The starting design is a 64-residue minibinder that lays two helices against its target, a bacterial DinB-like domain-containing protein.

Target sequence: MQVIINASINTLKKSETLLSQLSNEELTNISIGPYYSSIGSHLRHIFDFYNCIFCEEKGVIDLTSRERNTKVESCCLTASEHLTHIINKLNDFNTENKNIVVIDDLGTGKTKINYTIEALFAQANSHAIHHYAIINYIIDQLGIKVADCEFGYNPSTPKR

Starting binder sequence: GFEDELQQFLSEMLQMLEWHLENRDRFFPDGDGNDGFFDQFLQDFFQDFAEALEEFLDRMRARQ

All structures and binding outcomes described here are computed, and none is measured.

Along the binder's first helix, Glu12, Met13 and Met16 meet the target loop containing Pro34, Tyr35 and Tyr36. Gln15, Trp19 and His20 face a target helix from Ala133 to Gln141, while Arg26 and Phe27 reach a second target loop at Tyr153 and Gly152. Phe28, in the binder's connecting loop, and Phe37 and Phe41, on its second helix, together cover target Ile129, His130 and Ala133. Binder Asp44 and Asp48 also meet His130.

Each mutant is compared with its parent, the best design up to that point.

## Mutant 1

If the binder is edited by p.Met13Gln and p.His20Phe, it is predicted to bind about as strongly as before. Gln13 keeps target Pro34 but loses Tyr35. Phe20 still lies against target Ala133 and Tyr137, although it cannot make histidine's hydrogen bond to the Ala133 backbone. The changes may each matter little, or may offset one another. The parent is retained.

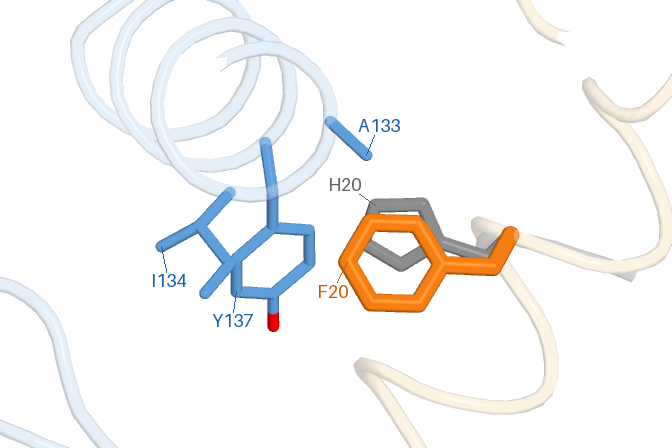
The p.His20Phe site with Ala133, Ile134 and Tyr137, showing the old side chain in gray, the new one in orange and target residues in blue. In every panel, a dashed line is a polar contact in that particular model; some don't hold up in repeat predictions, and the text doesn't count them.

## Mutant 2

The computed binding call for p.Trp19Val with p.Asp48His is a large loss. In the parent, Trp19 spreads across target Asn136, Tyr137 and Asp140 and hydrogen-bonds to Asp140, while Asp48 hydrogen-bonds to target His130. The mutant cannot be placed reliably, so its contacts are unknown. Valine is plausibly too small to replace the ring, but the histidine may also contribute. Both changes are dropped.

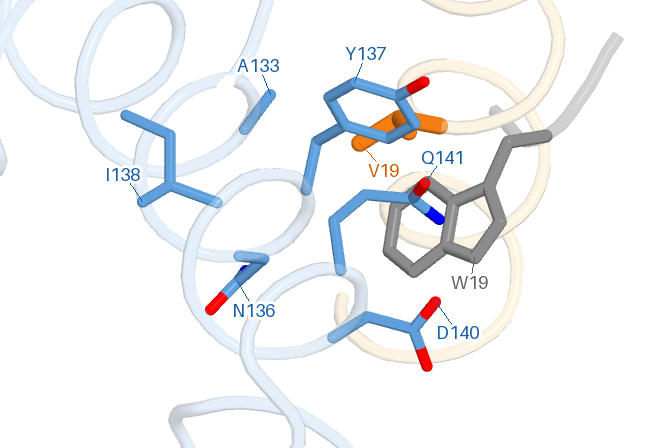
The p.Trp19Val site, with the mutant laid onto the parent's pose, near target Asn136, Tyr137 and Asp140.

## Mutant 3

The modelled grip of the p.Met16Arg and p.Gln40Leu variant is far looser than the parent's. Met16 lies among target Pro34, Tyr35 and Tyr137, whereas Gln40 only grazes target Ser126. No dependable binding arrangement emerges. A long, charged arginine among these rings is the likelier cause, though it is not tested alone. The parent stands.

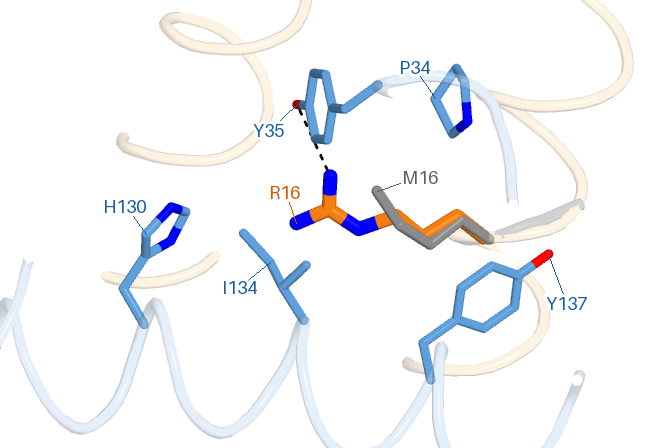
The p.Met16Arg site with target Pro34, Tyr35, Ile134 and Tyr137.

## Mutant 4

In the computational screen, p.Arg26Lys with p.Gln40Lys is predicted to leave binding essentially unchanged. Lys26 rests against target Tyr153 as arginine does, both offering a long aliphatic stem. Lys40 remains at the fringe by target Ser126, which binder Phe37 now also contacts. Neither lysine is kept.

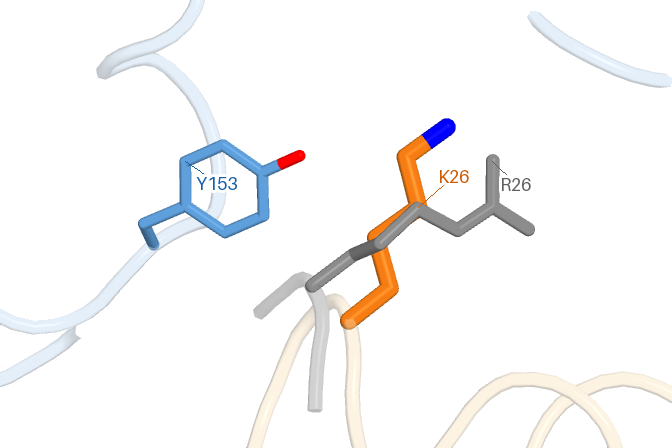
The p.Arg26Lys site beside target Tyr153.

## Mutant 5

Swapped into the parent, p.Gln15Val and p.Arg26Gln make little difference to predicted binding. Val15 forfeits hydrogen bonds to target Tyr137 and Gln141 and only brushes Tyr137, while the uncharged Gln26 preserves contact with target Tyr153. Those bonds and the arginine's charge therefore appear dispensable. The parent is retained.

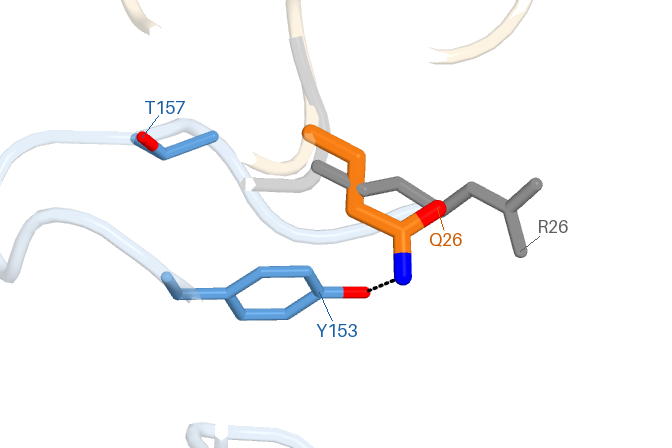
The p.Arg26Gln site with target Tyr153 and Thr157.

## Mutant 6

The p.Met13Phe and p.Arg26His mutant is expected to bind much as the parent does. Phe13 takes over methionine's nonpolar contacts with target Pro34 and Tyr35. His26 leaves target Tyr153 and merely skims Gly152 and Thr157, while binder Asp48 gains contact with Tyr35. Position 26 again seems permissive. Neither change is carried forward.

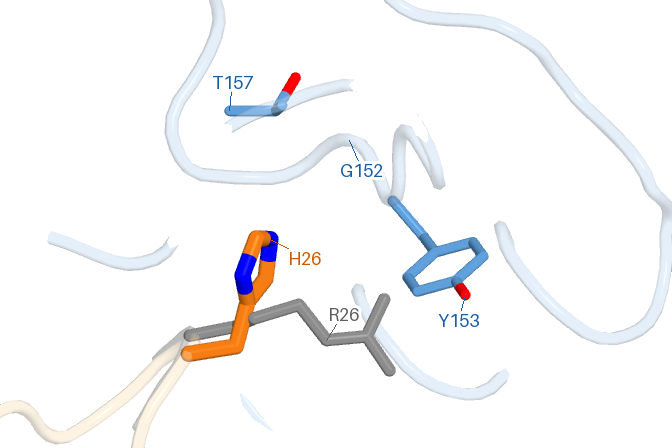
The p.Arg26His site with target Gly152, Tyr153 and Thr157.

## Mutant 7

If the binder is edited by p.Phe27Leu and p.Phe37Leu, it is predicted to bind more strongly. Leu27 keeps target Asn136 but releases Gly152, and Leu37 gives up target Ile129 without finding a lasting partner. These reduced contacts do not explain the gain, although smaller nonpolar side chains might let the helices settle more comfortably. This mutant becomes the parent.

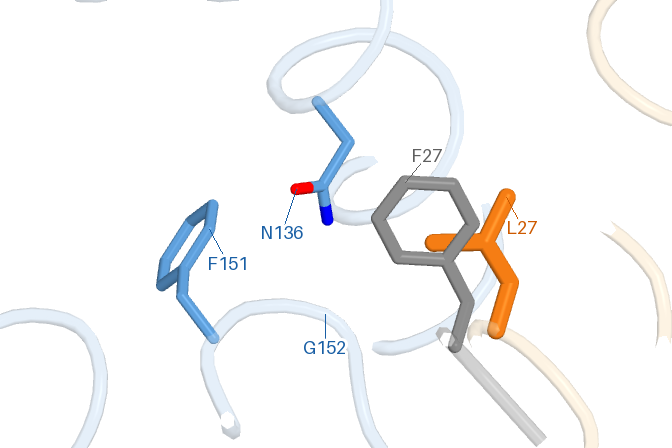
The p.Phe27Leu site with target Asn136, Phe151 and Gly152.

## Mutant 8

The computed binding call for p.Met16Ala with p.Asn34Asp is a loss. Ala16 still meets target Pro34 and Tyr137 but no longer reaches Tyr35. Binder position 34, on the second helix, stays clear of the target as either residue. Binder Asp48 loses its hydrogen bond to target His130, while Arg26 gains one to Asn136, and Phe28 and Leu37 pick up target Ile129 and Ser126, respectively. These mixed shifts do not identify which change is responsible. Both are dropped.

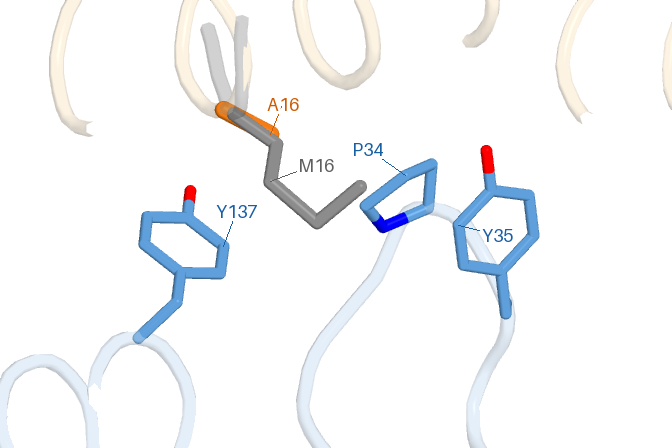
The p.Met16Ala site with target Pro34, Tyr35 and Tyr137.

## Mutant 9

The modelled grip of the p.Met13Trp and p.His20Phe variant is tighter than the parent's. Trp13 sets a broad ring against target Pro34 and Tyr35. Phe20 loses the backbone hydrogen bond to target Ala133 but adds Ile134 to its contacts with Ala133 and Tyr137. Binder Met16 also reaches Ile134, Phe28 meets Ile129, and Arg26 bonds to Asn136, while Asp48 loses its bond to His130.

Fuller nonpolar packing plausibly underlies the gain. Phe20 brings no predicted benefit in mutant 1, but its partner and parent differ there, so neither change can take sole credit. This mutant becomes the parent.

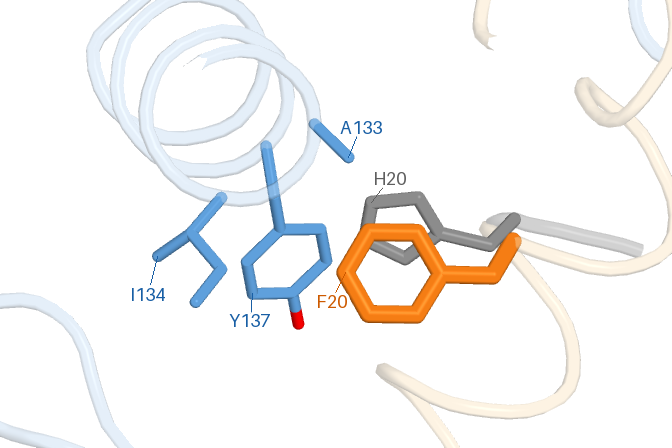
The p.His20Phe site with target Ala133, Ile134 and Tyr137.

## Mutant 10

In the computational screen, p.Glu12Lys with p.Phe28Tyr is predicted to leave binding about the same. Lys12 keeps target Pro34 but loses both packing and hydrogen bonding with Tyr36. The more polar Tyr28 has only a light hold on target Ile129 and Ala133, and binder Phe20 slips from Ile134. The interface apparently tolerates these losses, even with a charge reversal at position 12. The parent stands.

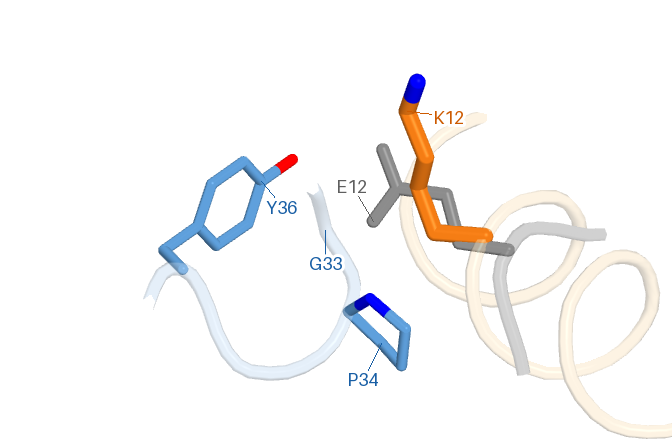
The p.Glu12Lys site with target Gly33, Pro34 and Tyr36.

## Mutant 11

Swapped into the parent, p.Glu12Leu and p.Asp48Thr do not appreciably alter predicted binding. Leu12 trades target Tyr36 for Gly33 and keeps Pro34. Asp48 both touches and hydrogen-bonds to target Tyr35 in this parent, and Thr48 preserves only the packing. Neither hydrogen bond seems essential, and neither change is kept.

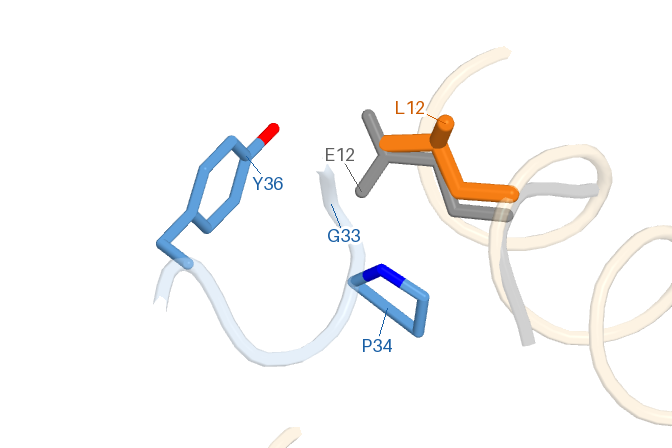
The p.Glu12Leu site with target Gly33, Pro34 and Tyr36.

## Mutant 12

The p.Arg26Ser and p.Leu27Ile mutant is expected to bind about as well as the parent. Position 26 exchanges its hydrogen bond to target Asn136 for a backbone-to-backbone bond with Tyr153, which needs no long side chain. Ile27, similar to leucine in size and chemistry, maintains the contacts with target Ala133 and Asn136. Binder Leu37 gains Ile129 as Phe20 loses Ile134. The parent is retained.

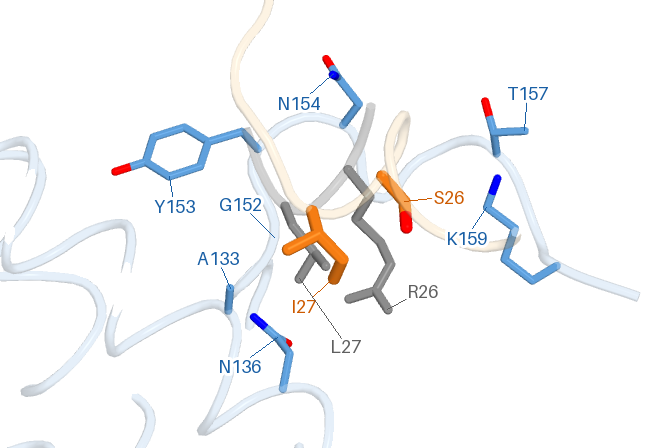
The p.Arg26Ser and p.Leu27Ile sites with target Ala133, Asn136, Gly152 and Tyr153.

## Mutant 13

If the binder is edited by p.Asp44Leu and p.Asp48Trp, it is predicted to bind less strongly. Leu44 stays against target His130. Trp48 loses the hydrogen bond to target Tyr35 but touches both Tyr35 and Ile134, and binder Leu37 gains Ile129 and His130. Mutant 11 tolerates losing that bond, so the likelier explanations are excess bulk or the removal of both acidic groups near His130. Both changes are dropped.

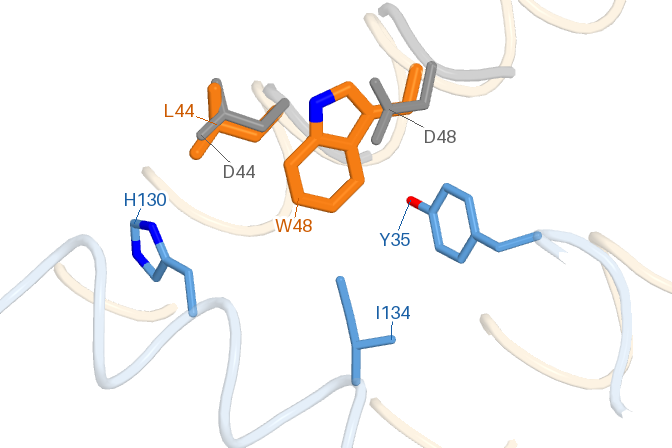
The p.Asp44Leu and p.Asp48Trp sites with target Tyr35, His130 and Ile134.

## Mutant 14

The computed binding call for p.Glu18Gln with p.Gly31Glu is essentially no change. Neither position 18 on the first helix nor position 31 in the connecting loop engages the target persistently, before or after, which probably explains why moving a negative charge between them matters little. The parent stands.

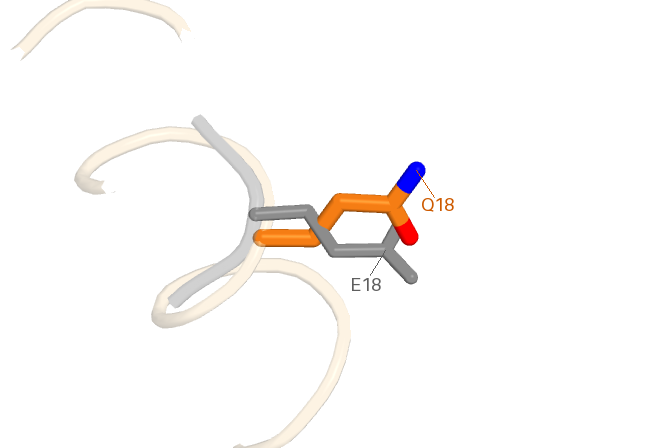
The p.Glu18Gln site, with no target residue close enough to be drawn.

## Mutant 15

The modelled grip of the p.Leu27Lys and p.Asp48Ala variant is far looser than the parent's. Lys27 leaves target Ala133, keeps Asn136, and reaches Gly152, hydrogen-bonding to its backbone. Ala48 touches target Tyr35 without bonding to it. Binder Phe20 loses Ile134, Phe28 loses Ile129, and Arg26 loses its bond to Asn136. Since threonine is tolerated at position 48, a charge disturbing the nonpolar cluster around position 27 is the stronger suspect, though alanine is not cleared. Neither change is kept.

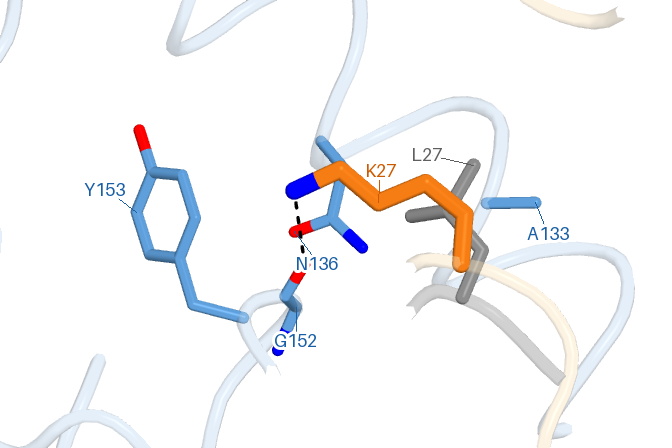
The p.Leu27Lys site with target Ala133, Asn136, Gly152 and Tyr153.

## Mutant 16

In the computational screen, p.Gln15Thr with p.Leu27Val is predicted to leave binding much as it is. Thr15 is too short to maintain the hydrogen bonds to target Tyr137 and Gln141, and only grazes Tyr137. Val27 still covers target Ala133 and Asn136, suggesting that several branched nonpolar residues suit this position. Binder Leu37 gains Ile129, while Phe20 loses Ile134. The parent is retained.

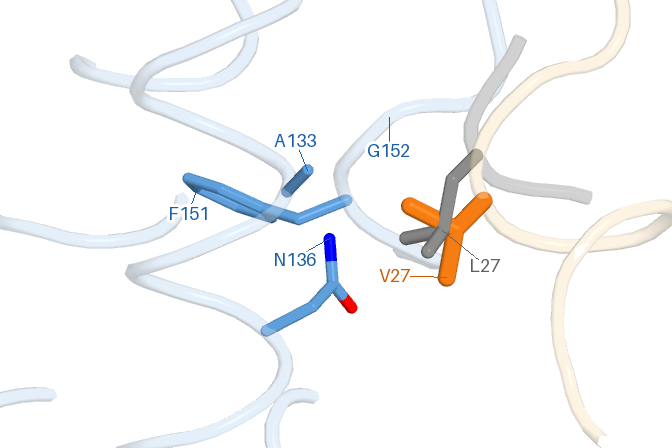
The p.Leu27Val site with target Ala133, Asn136, Phe151 and Gly152.

## Mutant 17

Swapped into the parent, p.Met16Ala and p.Trp19Phe boost predicted binding. Ala16 keeps target Pro34 and Tyr137 while giving up Tyr35 and Ile134. Phe19 covers target Asn136, Tyr137 and Asp140 as tryptophan does, without the hydrogen bond to Asp140. The contacts alone do not explain the gain. Ala16 accompanies a predicted loss in mutant 8, so its effect may depend on context: here Trp13 and Phe20 flank it and might benefit from the extra room. Both changes are carried forward.

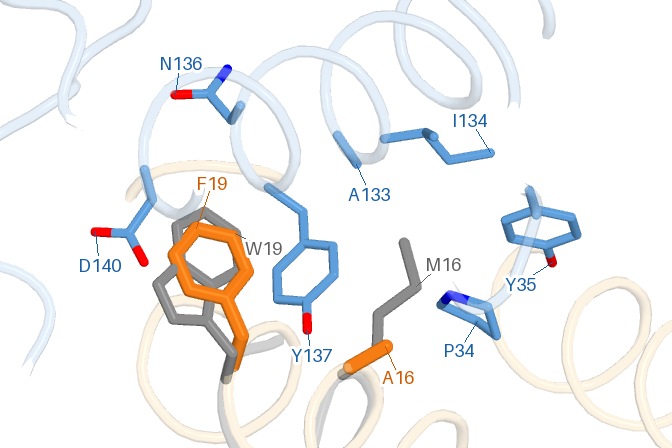
The p.Met16Ala and p.Trp19Phe sites with target Pro34, Tyr35, Asn136, Tyr137 and Asp140.

## The final design and the target's preferences

Mutant 17 is the best design overall, with a confidently modelled interface and far better predicted binding than the start. It carries p.Met13Trp, p.Met16Ala, p.Trp19Phe, p.His20Phe, p.Phe27Leu and p.Phe37Leu.

Final binder sequence: GFEDELQQFLSEWLQALEFFLENRDRLFPDGDGNDGLFDQFLQDFFQDFAEALEEFLDRMRARQ

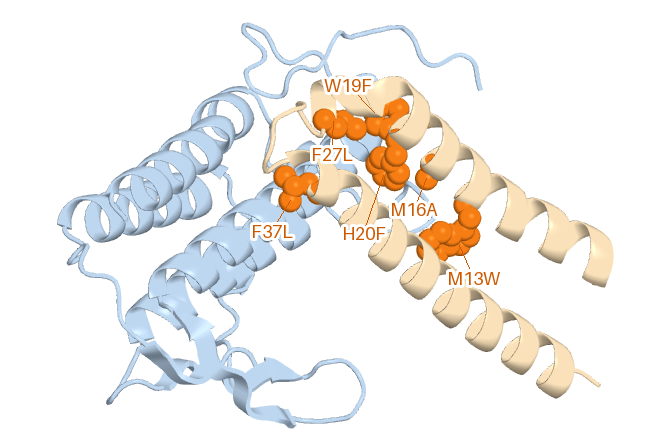
The whole final complex, with the target in pale blue, the binder in pale orange and side chains that differ from the start as orange spheres.

Because every mutant combines two changes, preferences at single positions remain inferences. The predictions favor an aromatic face on the binder's first helix: Trp13 against target Pro34 and Tyr35, Phe19 across Asn136, Tyr137 and Asp140, and Phe20 over Ala133, Ile134 and Tyr137. Among these rings, a small alanine suits position 16. Position 27 favors a branched nonpolar residue against target Ala133 and Asn136, with leucine, isoleucine and valine all serving.

The remaining surface is covered by binder Phe28 at target Ile129 and Ala133, Leu37 at Ser126, Phe41 at His130, Ala133 and Ile134, and Phe45 at Tyr35, although the last two binder positions are never varied. Small polar residues appear suitable at positions 44 and 48, beside target His130 and Tyr35. Positions 12, 15 and 26 hydrogen-bond to the target in the final design, yet accept varied replacements.

The predictions argue against a long positive side chain at 16 or 27, replacing the ring at 19 with a small residue, and bulky nonpolar residues at 44 and 48 together. Histidine and alanine at 48 also warrant caution. Overall, they favor well-fitted nonpolar packing over additional hydrogen bonds or sheer side-chain size.